An aspartate on a strand of the heat shock protein HspQ lies where the CDR1 and CDR2 loops of a nanobody meet this target, with a second aspartate close by. All structures and binding effects described here are computed, and none is measured.

Target sequence: MVSTMKTAKFAIGQVVRHRLFPFRGIIFDVDPQFANTDEWYEAIPADVRPRKDQPFYHLLAENAETEYIAYVSEQNLLEDQSGEPVRHPQIKEMFDKKPDGRYAPKRQSRH

Starting nanobody: QVQLQESGGGLVQAGGSLRLSCTTSGFTSNLRWLSWFRQAPGEEREFVGAIYRTTGLTYYADSVKGRFTISRDNAKNTFYLQMNSLKTEDTAVYYCAAAPGGLGTVSSAEGYDYWGQGTQVTVSS

In silico complex, binder last:
């Protein structure tokens, strides 16, 4: 009932980049705290292993070579100020690109 | 203890349709990615498609695009594979899989933590 979670620093549709590794992406979902398995967590390299008690972001991510899905803690993300569009092929299904270059989530479709 | 159970497999004529179901149980609240894979005898496991549980974002293998549709019913903890215009090369054991997130590549089996036992689909000519 009482929320003690930090307010998330980044929002759905925002473009972010990793502070250490050369990838970036668009946020499409947020967990208020780490929600993956202990095995997944223990596999994170020690020098970037984050605290679990912070927001974790689901990204439509890209690097120089490919596109993928990433799951990244708030402490490891920075705002991406490059202005370059993200090329992930699923962006158009989830977002409308606004005239100002921002991304706004679409209404969820049903089958 | 997350558990997945497939159902709906069987024998169907080429050109026909079949719907598979995957029911999830246990501590499923953290599951984000729900996917289907298939494996024919003597072949490697092949990605069919995936859906992101909360938003309905979907991915499909090129070989099934336009013929197969993944949907979910979160209230029933169930997701579906609707297979239309079936071909003999669709014959395989179909597996459902799930993960909380952090897959890397959605089509990679190694990113999925939980697996069903499989259901046989046989498409006759």
């Amino acid at each position: 009932m009482v929320s003690t979670m930090k307010t998330a620093k980044f929002a759905i549709g925002q473009v972010v980049r990793h502070r250490l590794f050369p990838f970036r992406g668009i946020i499409f979902d947020v967990d208020p705290q780490f929600a993956n398995t202990d095995e997944w967590y223990e596999a994170i390299p020690a020098d970037v292993r984050p605290r679990k008690d912070q927001p974790f972001y689901h990204l439509l991510a890209e690097n120089a070579e490919t596109e993928y899905i990433a799951y990244v803690s708030e402490q490891n993300l920075l705002e991406d100020q490059s202005g370059e569009p993200v090329r992930h092929p699923q962006i158009k299904e989830m977002f409308d690109k606004k005239p100002d270059g921002r991304y706004a989530p679409k209404r969820q479709s049903r089958h | 203890q997350v558990q997945l159970q497939e159902s709906g497999g069987g024998l169907v004529q080429a050109g026909g349709s079949l719907r598979l179901s995957c029911t999830t149980s246990g501590f499923t609240s953290n599951l984000r990615w729900l996917s289907w894979f298939r494996q024919a005898p003597g072949e490697e496991r092949e990605f069919v498609g995936a859906i992101y549980r909360t938003t309905g974002l979907t991915y499909y293998a090129d070989s099934v695009k336009g013929r197969f549709t993944i949907s979910r019913d979160n209230a029933k903890n169930t997701f579906y594979l609707q297979m239309n215009s079936l071909k003999t090369e669709d014959t395989a054991v179909y597996y459902c899989a799930a993960a909380p997130g952090g897959l890397g590549t959605v089509s990679s089996a190694e990113g999925y933590d939980y697996w069903g036992q499989g259901t046989q689909v046989t498409v006759s000519s």

Numbering runs sequentially along each chain and follows no antibody scheme. That aspartate, target D29, initially hydrogen-bonds to binder Y52 and T54, while binder R32 forms salt bridges with both it and target D31. Binder W33 and V106 rest against target I69, whose backbone pairs with that of G104 in the binder's CDR3. Every mutation is in the binder and is made on the working design, the best one so far.

Trial 1 introduces P100->N, S107->G and G111->F, and predicted binding is stronger. Proline only rests against target N36, whereas asparagine hydrogen-bonds to it. F111 adds a nonpolar contact with target I69, and position 107 has no lasting contact in either form. The new bond or the new packing could explain the gain. All three mutations are carried forward.

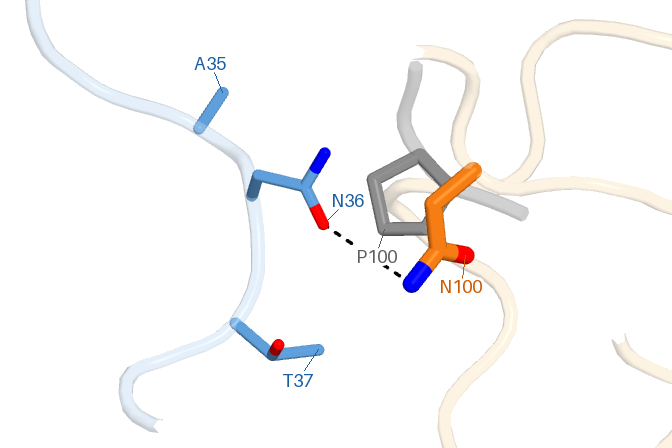
P100->N near target A35, N36 and T37, with the old side chain gray, the new one orange and target residues blue. Only one of the repeated predictions is pictured each time, with dashes for its possible hydrogen bonds; the discussion ignores those that don't recur across predictions.

Trial 2 makes W33->S, T54->I and T58->S, and predicted affinity decreases sharply. The variant has no reliable placement, so only the old contacts offer clues. Serine is probably too small to replace W33 against target F28 and I69, and isoleucine lacks the hydroxyl that T54 offers target D29. Binder T58 only grazes the target. The working design stays.

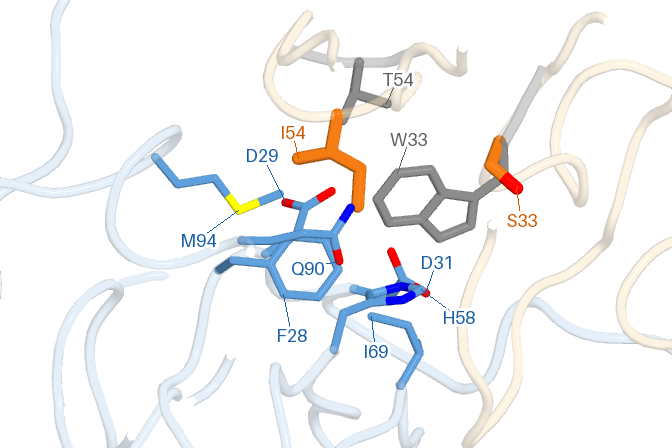
W33->S and T54->I, laid onto the earlier pose, with target residues including F28, D29 and I69.

Trial 3 pairs G101->A with L103->S, which is computed to be favorable. A101 keeps the backbone hydrogen bond to target N36 and sets its methyl group against target Y71. S103 gives up leucine's contact with target Y68, instead meeting target A70 and hydrogen-bonding to the Y71 backbone. Small side chains appear to fit this stretch well, and both join the working design.

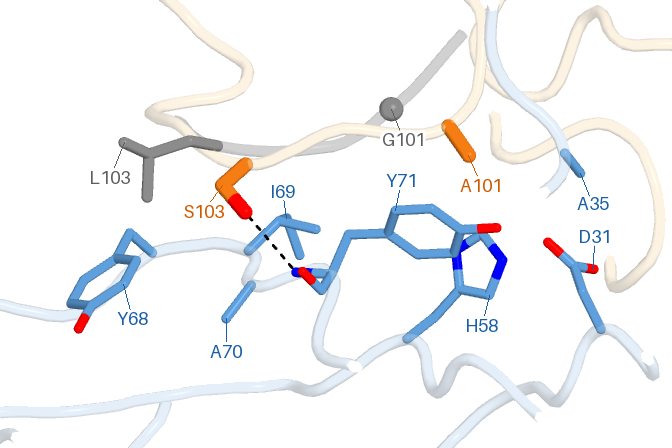
G101->A and L103->S with target residues including Y68, A70 and Y71.

In trial 4, G102->V and G104->V make predicted binding much weaker. V102 gains packing against target W40 and Y71, but position 104 loses its backbone hydrogen bond to target I69. The binder shifts, and its N100 no longer bonds to target N36. Branched valines may prevent a loop shape that glycine allows. Neither is kept.

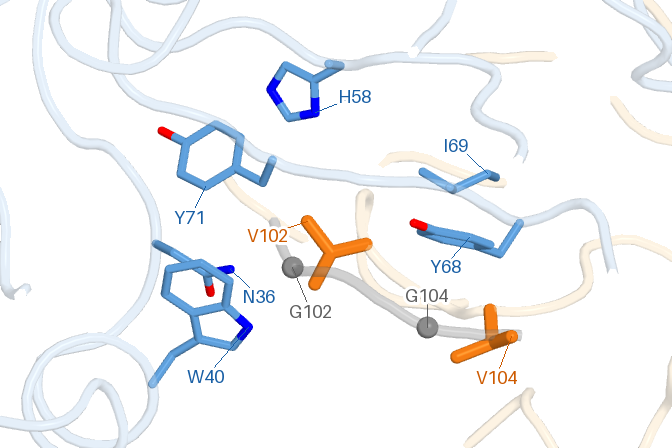
G102->V and G104->V with target residues including W40, I69 and Y71.

Trial 5 combines R32->Y, Y59->H and A101->W and is computed to be strongly unfavorable. No dependable model of the complex emerges. Tyrosine cannot reproduce the salt bridge from R32 to target D31, tryptophan may crowd the space beside target Y71, and histidine could alter the packing Y59 makes with target H88 and Q90. The set is dropped.

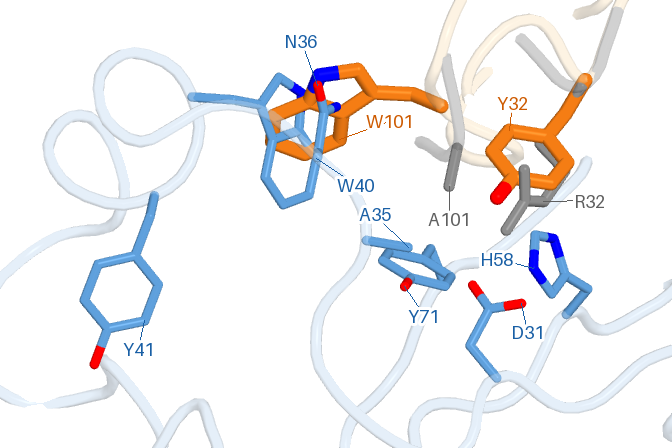
A101->W and R32->Y, laid onto the earlier pose, with target residues including D31, H58 and Y71.

With Y59->S, G102->I and S103->V in trial 6, predicted affinity decreases greatly. S59 trades contact with target H88 for a hydrogen bond to target E93. I102 presses against target N36, H58 and Y71, while V103 meets target W40 but loses the bond to the Y71 backbone. The binder moves, parting its W33 from target I69 and breaking its Y52 bond to target H58. The new contacts seem not to repay that displacement, and the working design stands.

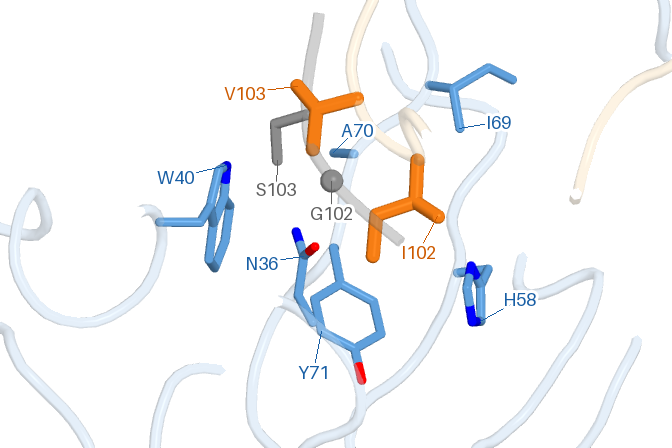
G102->I and S103->V with target residues including N36, W40, A70 and Y71.

Trial 7 brings R32->K, T55->V and A109->L, and predicted affinity increases. In the working design, R32 pairs with target D31 and leans on target H58, whereas lysine forms salt bridges with both D29 and D31. V55 settles against target M94, a nonpolar partner that threonine only brushes. Position 109 makes no lasting contact. Elsewhere, binder L57 reaches target L60, and binder N100 moves its hydrogen bond from target N36 to the A35 backbone. Charge pairing and nonpolar packing may both contribute. All three mutations enter the working design.

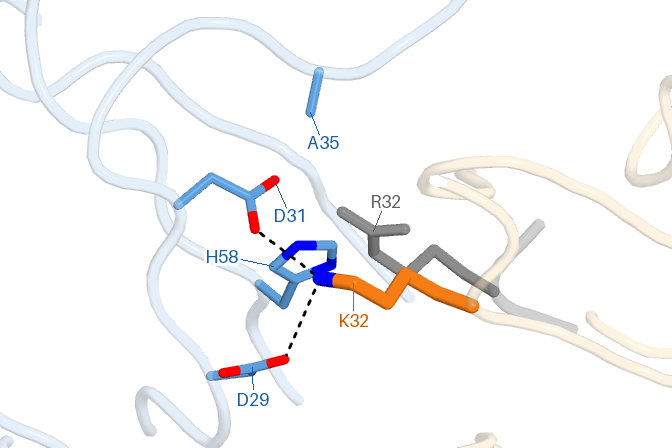
R32->K with target D29, D31, A35 and H58.

Trial 8 tests N100->P, A101->Y and G104->P, and predicted binding is far weaker. The binder cannot be placed with confidence. Proline has neither the side-chain amide of N100 nor the backbone NH of G104, which may cost the bonds to target A35 and I69. Tyrosine may also be too large for alanine's place between target N36 and Y71. None is retained.

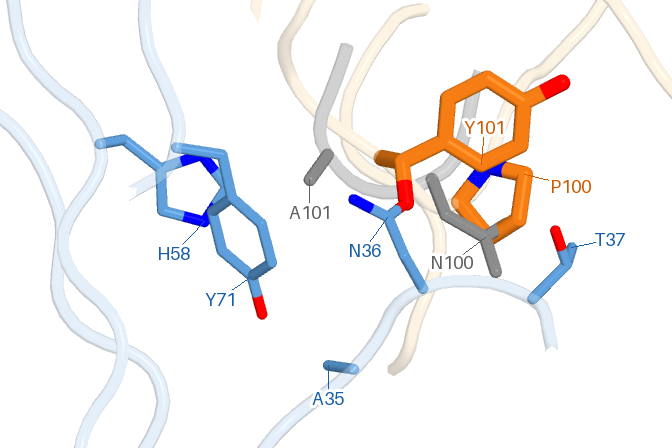
A101->Y and N100->P with target residues including A35, N36 and Y71.

W33->P and Y114->K, in trial 9, are computed to be highly unfavorable. The bound arrangement is uncertain. Proline removes the ring that lies against target I69 and could distort CDR1. Binder Y114 only skims target T37, though it might support the nanobody's own structure. The working design is unchanged.

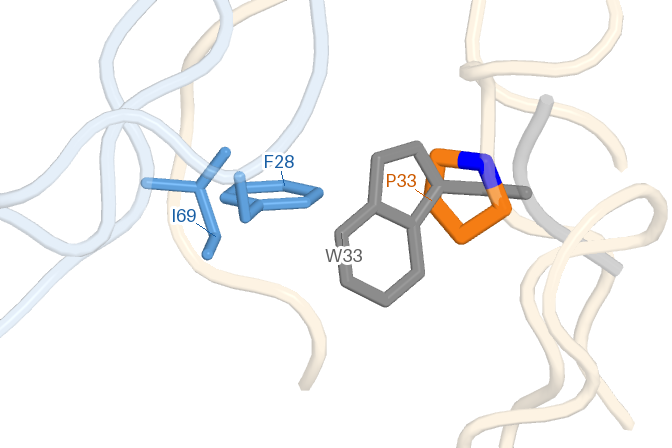
W33->P, laid onto the earlier pose, with target F28 and I69.

Trial 10 makes K32->N and V55->Q, and predicted binding is weaker. Neutral asparagine loses the salt bridges to target D29 and D31, and polar glutamine leaves target M94. Binder Y52 also loses its hold on target H58. The loss of charge or of nonpolar contact could be responsible, and both mutations are set aside.

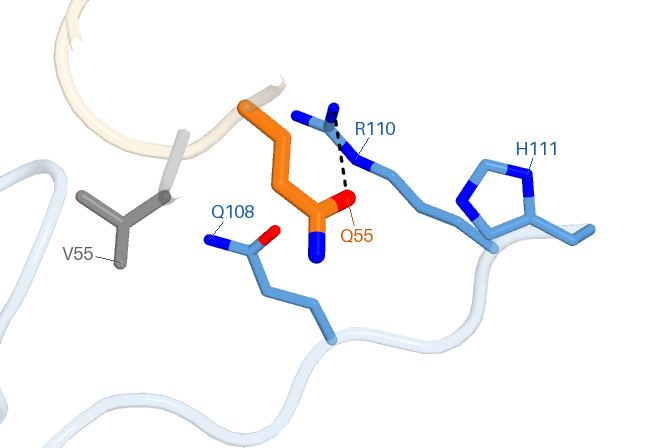
V55->Q, with the old binder laid onto the new pose, near target Q108, R110 and H111.

Trial 11 introduces N30->W and A101->S, and predicted affinity is about the same. W30 extends its position's contact from target A35 to N36 and T37, and S101 hydrogen-bonds to target D31 and H58. However, binder K32 loses its salt bridge to target D29, and binder S103 loses a hydrogen bond to target W40. Gains and losses appear to cancel, and the pair is not adopted.

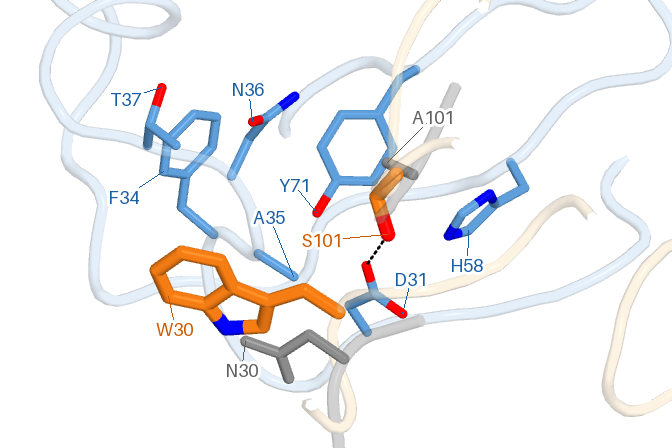
A101->S and N30->W with target residues including D31, A35, N36, T37 and H58.

In trial 12, Y52->L, G102->A and G104->S decrease predicted affinity steeply. No trustworthy pose results. Leucine lacks the ring and hydroxyl with which Y52 covers target F28 and bonds to target D29 and H58. Replacing both glycines may also strain CDR3 beside target I69. The working design carries on.

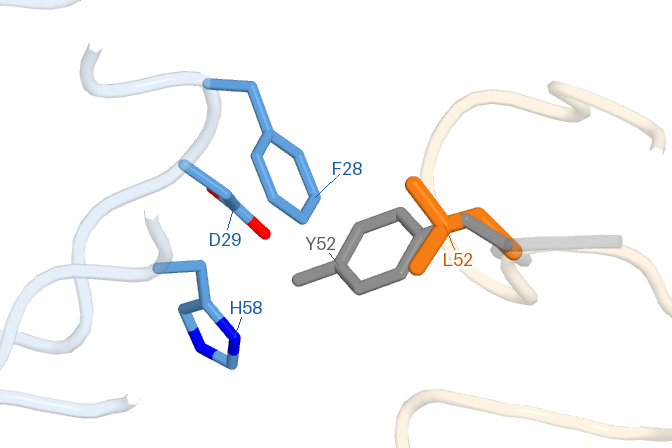
Y52->L, laid onto the earlier pose, with target F28, D29 and H58.

Trial 13 combines Y52->H, N100->P and G104->I, giving much weaker predicted binding. The new contacts are too uncertain to read. Histidine may fall short of tyrosine's hydrogen-bond partners, proline cannot donate a bond to the target A35 backbone, and isoleucine may disturb the pairing with target I69. All three are discarded.

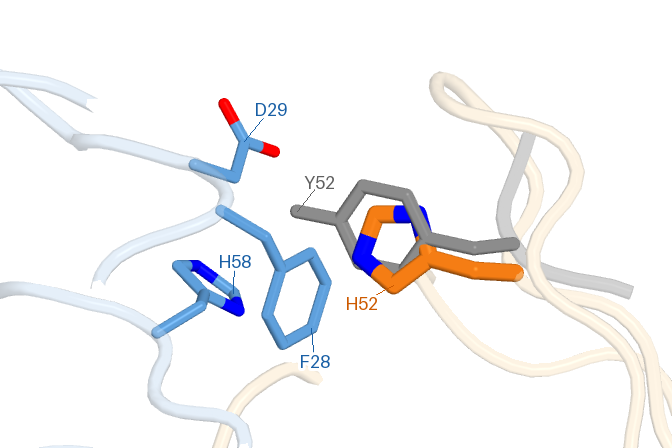
Y52->H with target F28, D29 and H58.

Trial 14, with K32->H, V55->S and G104->F, is computed to be very unfavorable. Histidine, usually uncharged, rests against target H58 without the salt bridges to D29 and D31, and serine hardly reaches target M94. F104 keeps the backbone bond to target I69 and adds packing there, so that bond does not strictly require glycine. Nearby, however, binder A101 loses its packing with target N36, and binder S103 its bond to target W40. Nothing is carried forward.

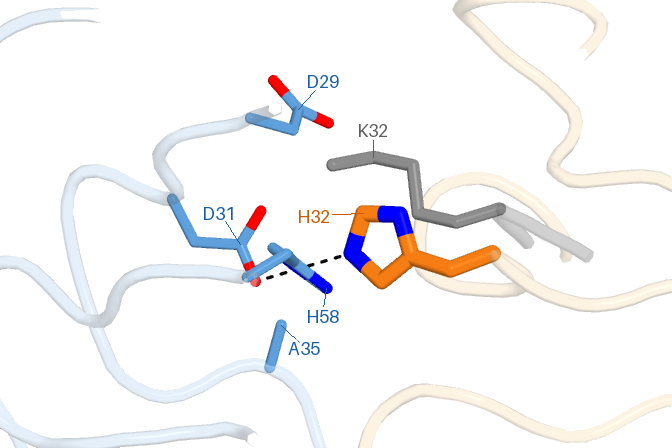
K32->H with target D29, D31, A35 and H58.

Trial 15 makes Y52->H, N100->P and T105->P, and predicted affinity decreases. H52 still lies against target F28 and D29 but no longer hydrogen-bonds to D29 or H58. P100 touches target N36 and T37 without the bond to A35, and P105 only brushes target Y68. The lost hydrogen bonds plausibly explain the decline. Trial 13 shares two of these mutations and fares worse, suggesting that G104->I is harder to accommodate than T105->P. The working design remains.

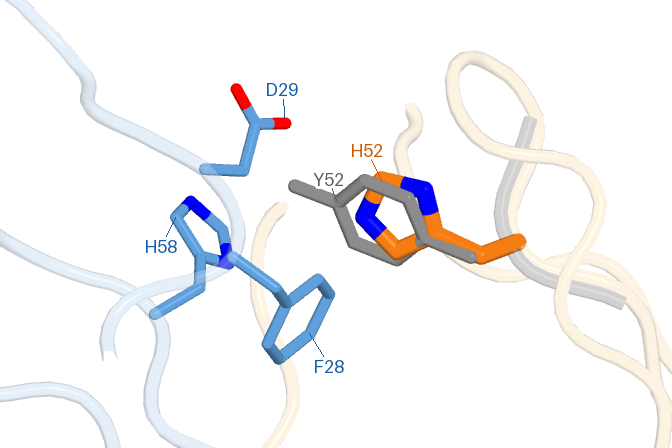
Y52->H beside target F28, D29 and H58.

With F111->Y and D113->Q in trial 16, predicted binding is weaker. Y111 largely withdraws from target I69, perhaps because its hydroxyl suits that nonpolar spot poorly, and Q113 loses aspartate's contact with target T37. Binder K32 also loses its salt bridge to target D29, a change the local contacts do not explain. Neither mutation is kept.

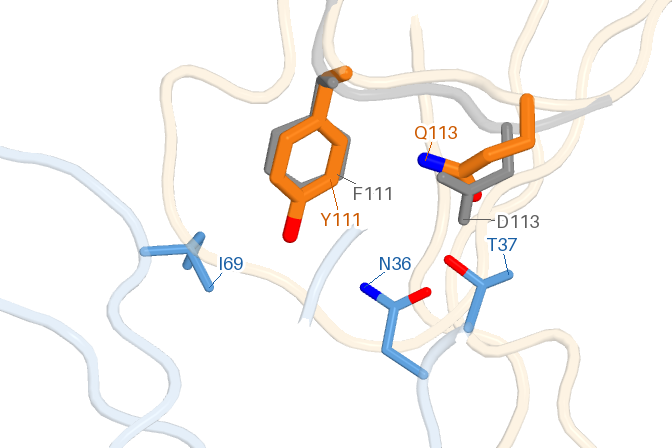
F111->Y and D113->Q with target N36, T37 and I69.

The best design overall is the one from trial 7, carrying R32->K, T55->V, P100->N, G101->A, L103->S, S107->G, A109->L and G111->F. Its predicted binding is much stronger than that of the starting nanobody, and its interface is modelled with confidence.

Final nanobody: QVQLQESGGGLVQAGGSLRLSCTTSGFTSNLKWLSWFRQAPGEEREFVGAIYRTVGLTYYADSVKGRFTISRDNAKNTFYLQMNSLKTEDTAVYYCAAANAGSGTVGSLEFYDYWGQGTQVTVSS

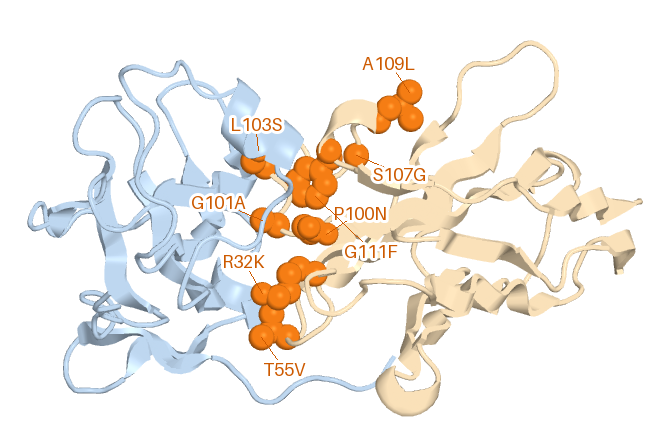
The final complex, with the target pale blue, the binder pale orange and side chains that differ from the start as orange spheres.

Against HspQ, the predictions favor a binder that meets target D29 and D31 with a positive side chain at position 32, lysine in the best design, and with tyrosine at 52 to hydrogen-bond to target D29 and H58. Around this polar center they favor nonpolar cover: binder W33, V106 and F111 on target I69, and binder V55 and L57 on target M94. In CDR3 they favor a hydrogen-bonding asparagine at 100, a small residue such as alanine at 101, serine at 103, and glycine at 102 and 104, with the backbone of 104 paired to target I69.

The predictions disfavor variants that remove the charge at 32, replace the large aromatic rings at 33 or 52, put a polar residue at 55, or add bulk at 101, 102 or 104, even when that bulk makes new contacts. Because every trial changes several residues together, each single-position preference remains an inference.